A phenylalanine, the only aromatic residue at this site, lies among leucines on the helical surface of a PIN domain nuclease from an Acidobacteriota bacterium. Arginines and acidic residues border this patch, which is the target of a 94-residue minibinder.

Target sequence: MKYLLDTGVLIHNLIAQSKLSRRALELLADDSSELYLSAASSWEITIKAGTGKLALPERPSEFVIRAIRLMSLQPLDITHSHVAALERLPNHHRDPFDRMLIAQARAEGLVLLTADHNFERYPVKTFWCGT

Starting binder: SKFKNVDEDLDEVFELVLKDIEKAEEFFLKKMEEMSPEEANVFLNFALFFLYKKGKKSSKEAEEKVKEFFKKLYKDNKKNGKYNYFAIYEVFFK

Co-folded model of the target and the binder:
Amino acid sequence: MKYLLDTGVLIHNLIAQSKLSRRALELLADDSSELYLSAASSWEITIKAGTGKLALPERPSEFVIRAIRLMSLQPLDITHSHVAALERLPNHHRDPFDRMLIAQARAEGLVLLTADHNFERYPVKTFWCGT
Amino acid sequence: SKFKNVDEDLDEVFELVLKDIEKAEEFFLKKMEEMSPEEANVFLNFALFFLYKKGKKSSKEAEEKVKEFFKKLYKDNKKNGKYNYFAIYEVFFK
């Protein structure tokens, strides 16, 4: 199954795994899972680390590269087609990073891994990672 | 910083898990002690995902030895409040 991580799922997976369901942890560790990490998430992490809202054990760029390598994540670039897909989304919440993840998940046929109920309000396939 | 060597350290842990789980645990705990508690928790989480996946890709024997390693690590160290062992419990003991 092909999954797109929301940013919070990546952070909780590496820092506070107790906030994820056991099924989510098993899915993330399963070799048959194809896990994608969006450049939108890398961008959000970089901003949060730079503003002091997120403490990382290394520079954001190094942390992201290490997470991609050690968790066997597939990097997913943002394309003009992804940006165009934003026009089809309802305005349920305002986070531009979350909206990009939804647009990419729809465009690429990915299931969005999330612990944020706001994603359920969109026409996107989700897998609930919350407890 | 000692955290920059995580990739090499985890490769060594995997080799030790296949050969001598007692030495694997000793090496792993030594590396955690060389880091801040925050760095060590991230290292632990990377270890969980990396070793679990690598064991599954390698063989059934490797998968079982990785499981044995994490079960031992949890049982021996669950009282150490510096580190969050909950994910190991959820995956291997539930």

The binder lays helix 3 across the site, placing its F46 against the target's F63, with helices 1 and 5 on the flanks. Each mutant is compared with the parent sequence, meaning the best design so far. All structures and effects here come from computation, and none from experiment.

## Position 91

What does V91I do in the binder's helix 5? It brings a predicted gain in affinity. Valine packs against the target's L25, and isoleucine keeps that contact while its backbone forms a hydrogen bond to the target's R22. The extra carbon may fit better beside the leucine, although hydrogen bonds also shift elsewhere. V91I enters the parent sequence.

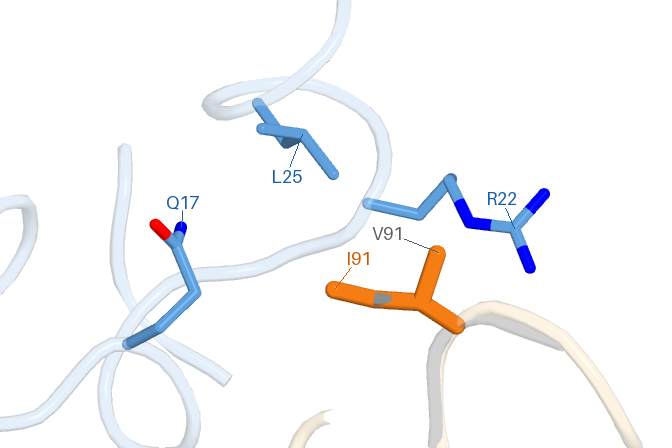
V91I is shown near Q17, R22 and L25, with the old side chain gray, the new one orange and target residues blue. Here and below, any dashes link polar atoms that lie close in one sampled model; the discussion ignores those that don't recur across predictions.

## Positions 49 and 87

How does the binder fare with F49I in helix 3 and A87G in helix 5? Predicted affinity decreases sharply. Phenylalanine spans the target's N13, L25, L28, A29 and M71, whereas isoleucine gives up L25, L28 and A29 and picks up L70. Glycine loses alanine's packing on the target's S18 and only grazes Q17. Either change could contribute, and the pair is dropped.

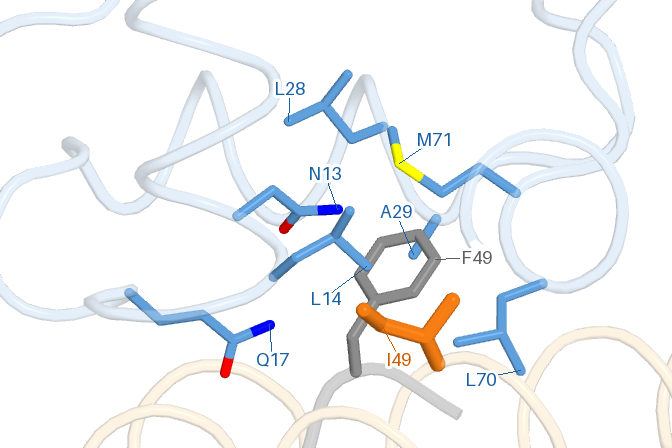
F49I is shown with target residues including N13, L28, A29, L70 and M71.

## Position 49

What happens with F49I alone? The predicted loss is again large. Isoleucine touches the target's N13, L14 and L70 but lacks the ring's reach to L25, L28, A29 and M71, and the binder's F46 leaves the target's F63. In this background, the smaller side chain seems to leave the hydrophobic patch poorly covered. The parent sequence keeps F49.

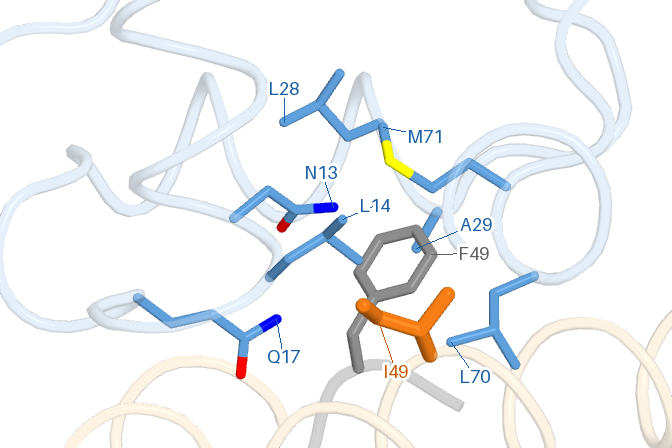
F49I is shown among target residues including N13, L14, L28, L70 and M71.

## Positions 49 and 56

And if F49I comes with K56Q, farther along helix 3? Predicted affinity increases. I49 packs only on the target's M71, but where lysine had no steady contact, Q56 hydrogen-bonds to the backbone of the target's A29 and D31 and packs on D31.

This mutant differs from the previous one only by K56Q, so glutamine accounts for the turnaround, probably by fastening the helix to the target's loop. That does not show isoleucine to be preferable to phenylalanine. Both substitutions are carried forward.

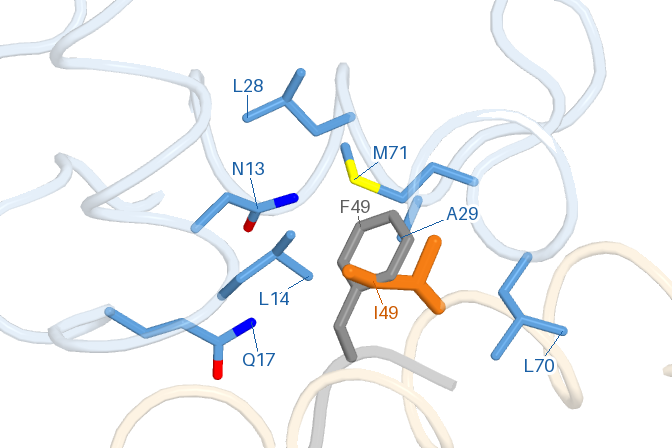
F49I is shown beside target residues including N13, L28, A29 and M71.

## Position 52

What is the effect of Y52I in helix 3? Predicted affinity is essentially unchanged. Tyrosine and isoleucine both pack on the target's A29, suggesting that this small hydrophobic contact needs neither a ring nor a hydroxyl. Y52 stays.

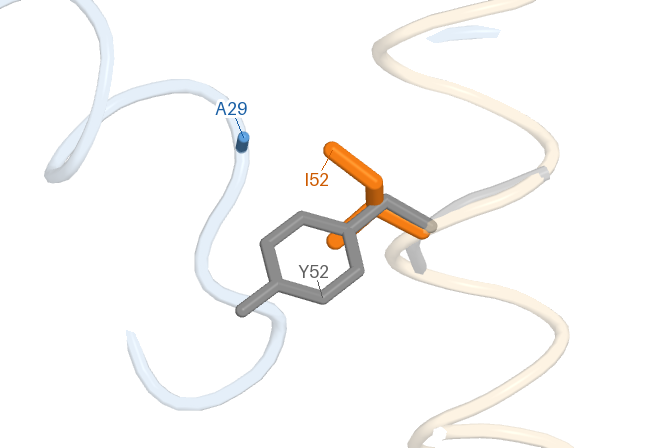
Y52I is shown next to the target's A29.

## Position 90

What follows from E90Y in helix 5? A large predicted loss results. Glutamate packs on the target's R22 and L25. Tyrosine stays against R22 and gains a backbone hydrogen bond to it, but loses L25, while the binder's F46 parts from the target's F63 and A67. Glutamate's flexible chain and negative charge may suit this spot beside an arginine better. E90 is retained.

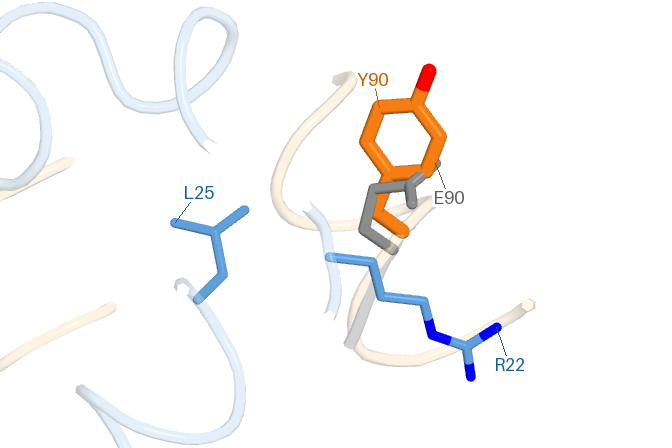
E90Y is shown with the target's R22 and L25.

## Positions 52 and 90

How do Y52N and E90D perform together? Predicted affinity falls steeply. Asparagine does not hold tyrosine's contact with the target's A29. Aspartate makes a backbone hydrogen bond to the target's R22 but lacks glutamate's packing on R22 and L25. The charge is preserved, so lost reach and hydrophobic contact are plausible causes, though the substitutions cannot be separated. Neither is kept.

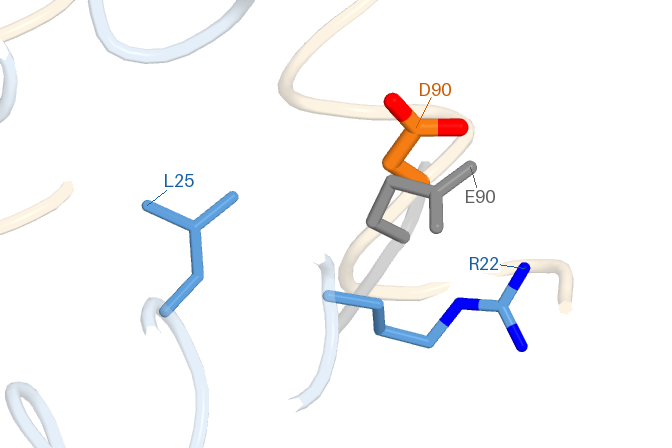
E90D is shown alongside the target's R22 and L25.

## Position 52 with a serine at 90

What about Y52N paired with E90S? This mutant also shows a large predicted loss. N52 again has no steady partner, and the short serine only brushes the target's R22 and L25. In helix 1, the binder's D7 loses its salt bridge to the target's R66, as it does in the preceding mutant. Since both carry Y52N, the cost of shortening position 90 remains uncertain. The parent sequence stands.

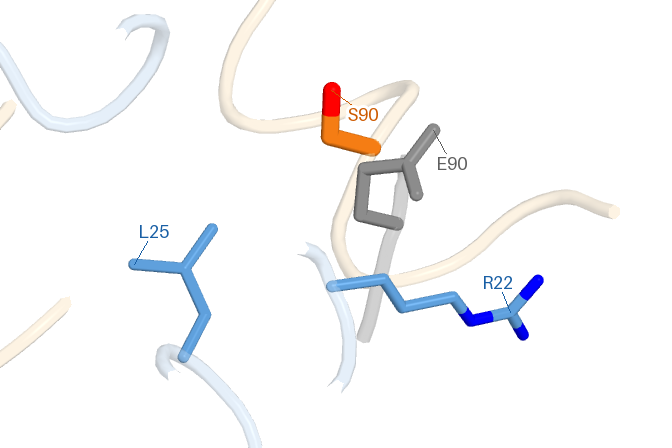
E90S is shown near the target's R22 and L25.

## Positions 50 and 87

What comes of F50Y in helix 3 together with A87G? The pair yields a predicted gain. Tyrosine preserves phenylalanine's packing on the target's L70 and adds a hydrogen bond to R69, a natural fit where a hydrophobic patch meets a charged rim. Glycine reduces alanine's packing on the target's Q17 and L25 to a faint touch. The new hydrogen bond is an appealing explanation, but neither substitution is tested alone. Both join the parent sequence.

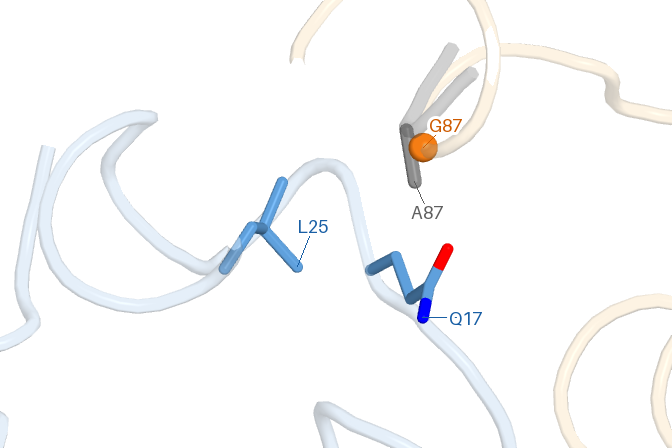
A87G is shown with the target's Q17 and L25.

## Positions 7 and 53

How does the design respond to D7E in helix 1 and K53G in helix 3? The predicted loss is large, and no reliable binding pose emerges. In the parent sequence, D7 forms salt bridges with the target's R66 and R69. K53 hydrogen-bonds to the backbone of the target's L28 and D30 and packs on A29, D31 and M71. Glycine removes that side chain and can weaken a helix, while the longer glutamate might misplace the charge. Either may matter, and both are discarded.

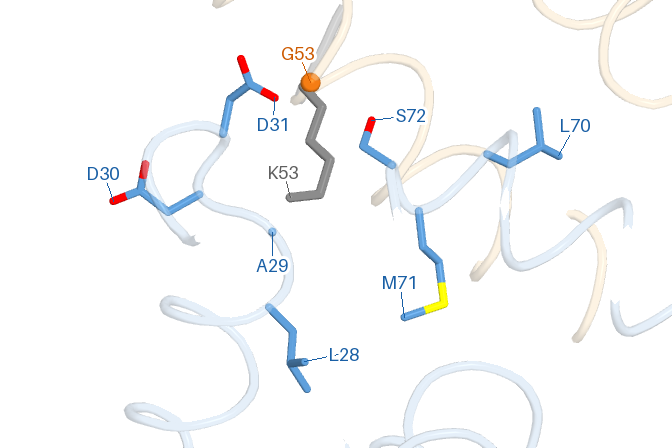
K53G, laid onto the earlier design's pose, is shown with target residues including L28, A29, D30, D31 and M71.

## Positions 49 and 53

What do I49V and K53A do to helix 3? Predicted affinity drops greatly, and the complex cannot be modelled with confidence. Both original side chains pack on the target's M71, and both replacements are shorter. Alanine favors helices but cannot supply lysine's hydrogen bonds, so missing side-chain contacts are a likely cause, with each substitution's share unknown. I49 and K53 remain.

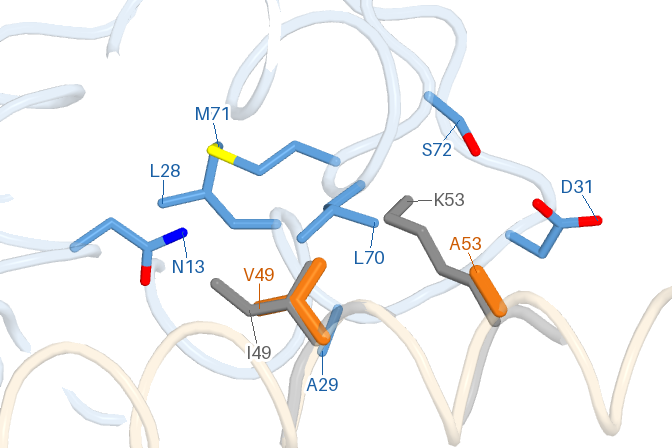
K53A and I49V, laid onto the earlier design's pose, are shown with target residues including L28, A29, D31 and M71.

## Positions 39 and 91

Where do E39K in helix 3 and I91L in helix 5 lead? They leave predicted affinity about the same. Lysine packs on the target's P57, which glutamate hardly reaches. Leucine keeps isoleucine's contact with the target's L25 and adds E26. These peripheral contacts bring no evident net benefit, and the pair is not adopted.

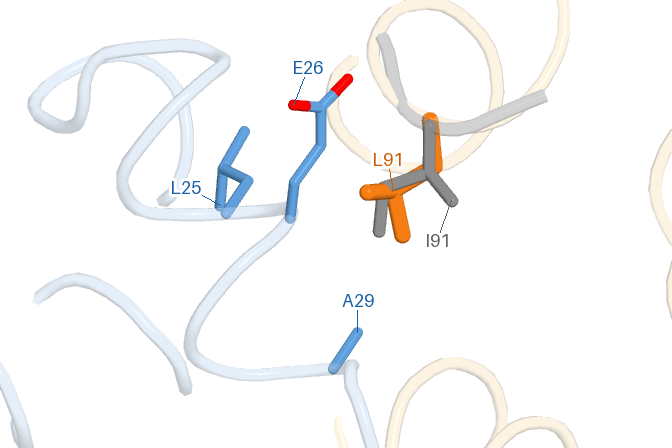
I91L is shown with the target's L25, E26 and A29.

## Position 56

What happens when Q56K restores the starting lysine? Predicted affinity decreases by a wide margin. Glutamine's hydrogen bonds to the backbone of the target's A29 and D31 disappear, along with its packing on D30 and D31. Lysine finds no steady contact despite the acidic residues nearby. An amide can both donate and accept hydrogen bonds, and it seems to match this loop better than a positive charge does. Q56 stays.

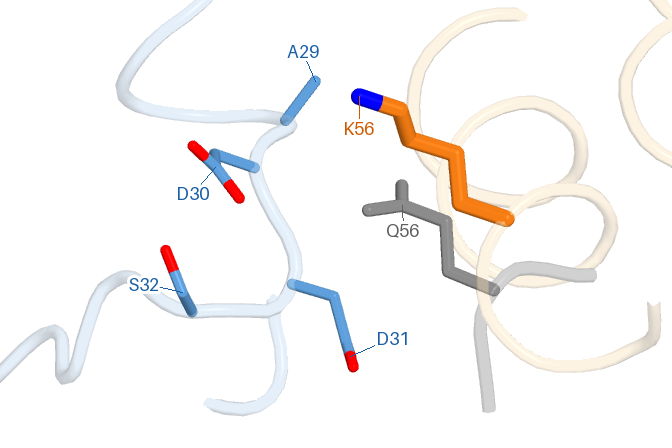
Q56K is shown beside the target's A29, D30, D31 and S32.

## Positions 50 and 86

How do Y50I in helix 3 and F86V in helix 5 turn out? They give a large predicted loss, with no dependable pose. In the parent sequence, Y50 engages the target's R69 and L70, and F86 covers its Q17, S18 and L25. The smaller, branched replacements probably cannot span these surfaces, though the blame cannot be divided. Both rings are kept.

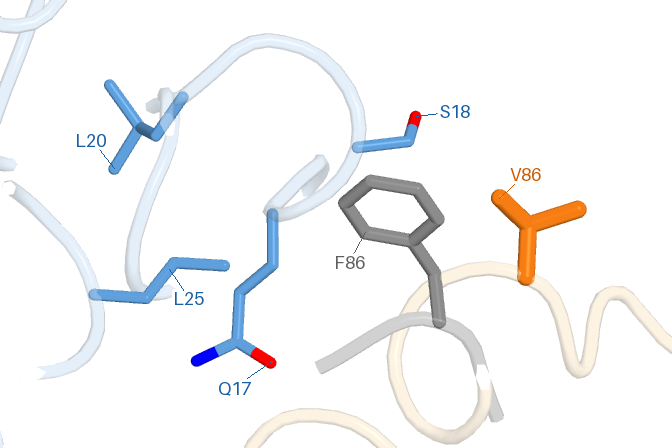
F86V is shown with the target's Q17, S18, L20 and L25.

## Alanine at position 49

What does I49A do on its own? It causes a severe predicted loss and leaves the binder's placement uncertain. Isoleucine packs on the target's M71, which a methyl group is unlikely to reach. Together with the earlier mutants, this suggests that the position needs substantial hydrophobic bulk. I49 is retained.

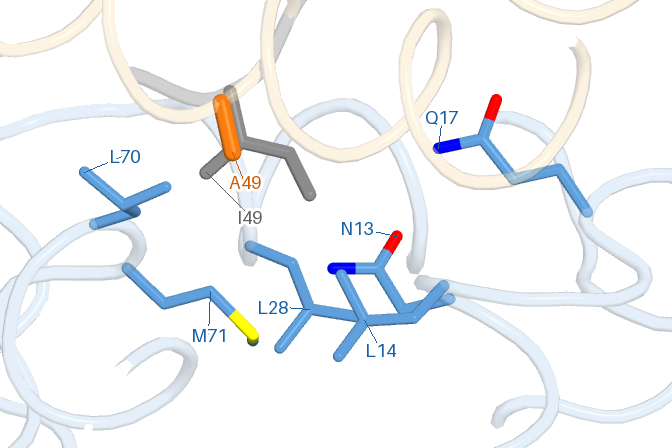
I49A, laid onto the earlier design's pose, is shown with target residues including N13, L14, L28, L70 and M71.

## Positions 4 and 46

What results from K4R in helix 1 and F46Y in helix 3? Predicted affinity decreases. Lysine only grazes the target's R66, and arginine has no steady contact. Y46 keeps phenylalanine's packing on the target's L14, R66 and L70 and hydrogen-bonds to E58, but loses F63 and A67. The hydroxyl may draw the ring out of its hydrophobic seat, although K4R could contribute too. Neither is carried forward.

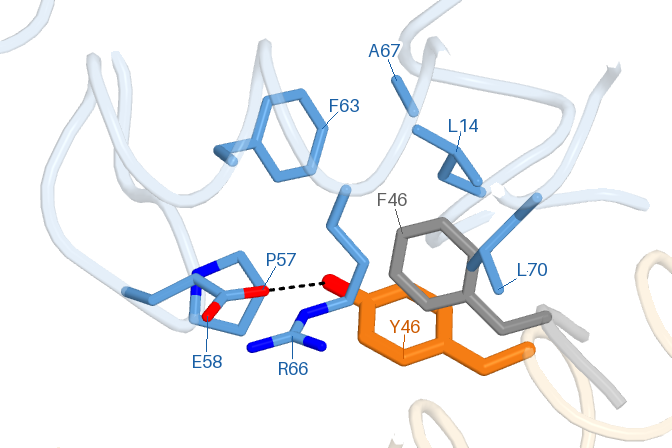
F46Y is shown among target residues including L14, E58, F63, R66, A67 and L70.

## Position 50

How does Y50L fare alone? The outcome is a large predicted loss. Leucine still packs on the target's L70 but cannot make tyrosine's hydrogen bond to R69, and the binder's F46 and K53 also lose contacts. Hydrophobic character alone appears insufficient here, though the ring and the hydroxyl are removed together. Y50 stays.

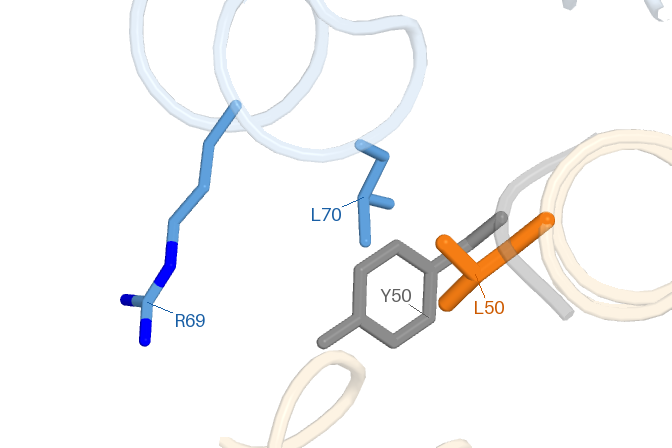
Y50L is shown with the target's R69 and L70.

## The resulting design

The best design carries F49I, F50Y, K56Q, A87G and V91I. It has a confidently modelled interface and a large predicted gain over the starting binder.

Its sequence is: SKFKNVDEDLDEVFELVLKDIEKAEEFFLKKMEEMSPEEANVFLNFALIYLYKKGQKSSKEAEEKVKEFFKKLYKDNKKNGKYNYFGIYEIFFK

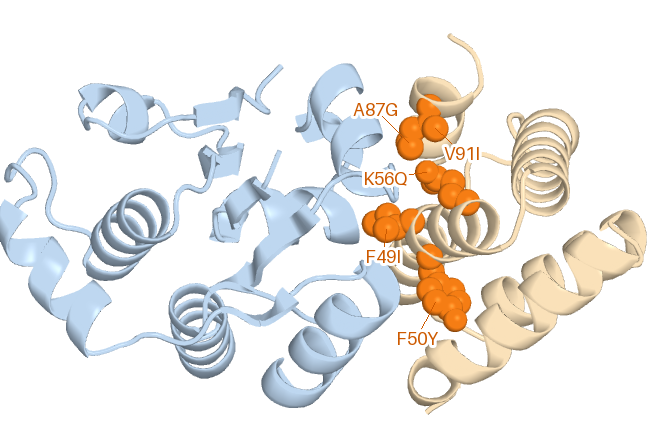
The whole final complex is shown with the target pale blue, the binder pale orange and side chains that differ from the start as orange spheres.

## What this target wants

The predictions favor a helix with a hydrophobic middle and polar anchors at the edge of the site. The binder's F46 sits against the target's L14, F63 and L70. Position 49 needs hydrophobic bulk near the target's M71, with isoleucine faring well only alongside Q56. Tyrosine at 50 bridges the target's L70 and R69. Glutamine at 56 has the clearest support, bonding to the target's backbone at A29 and D31, and K53 grips the same stretch.

On the flanks, the modelled interface pairs the binder's D7 and D11 with the target's arginines, and its K57 with the target's D31. The binder's F86, E90 and I91 gather around the target's L25. Isoleucine is favored over valine at 91, while positions 39 and 52 appear to allow some variety.

The predictions disfavor alanine at 49, leucine at 50, lysine at 56 and tyrosine at 90. With less certainty, because these changes come only in pairs, they also argue against shortening the binder's K53, F86 or E90, placing asparagine at 52, or adding a hydroxyl to F46.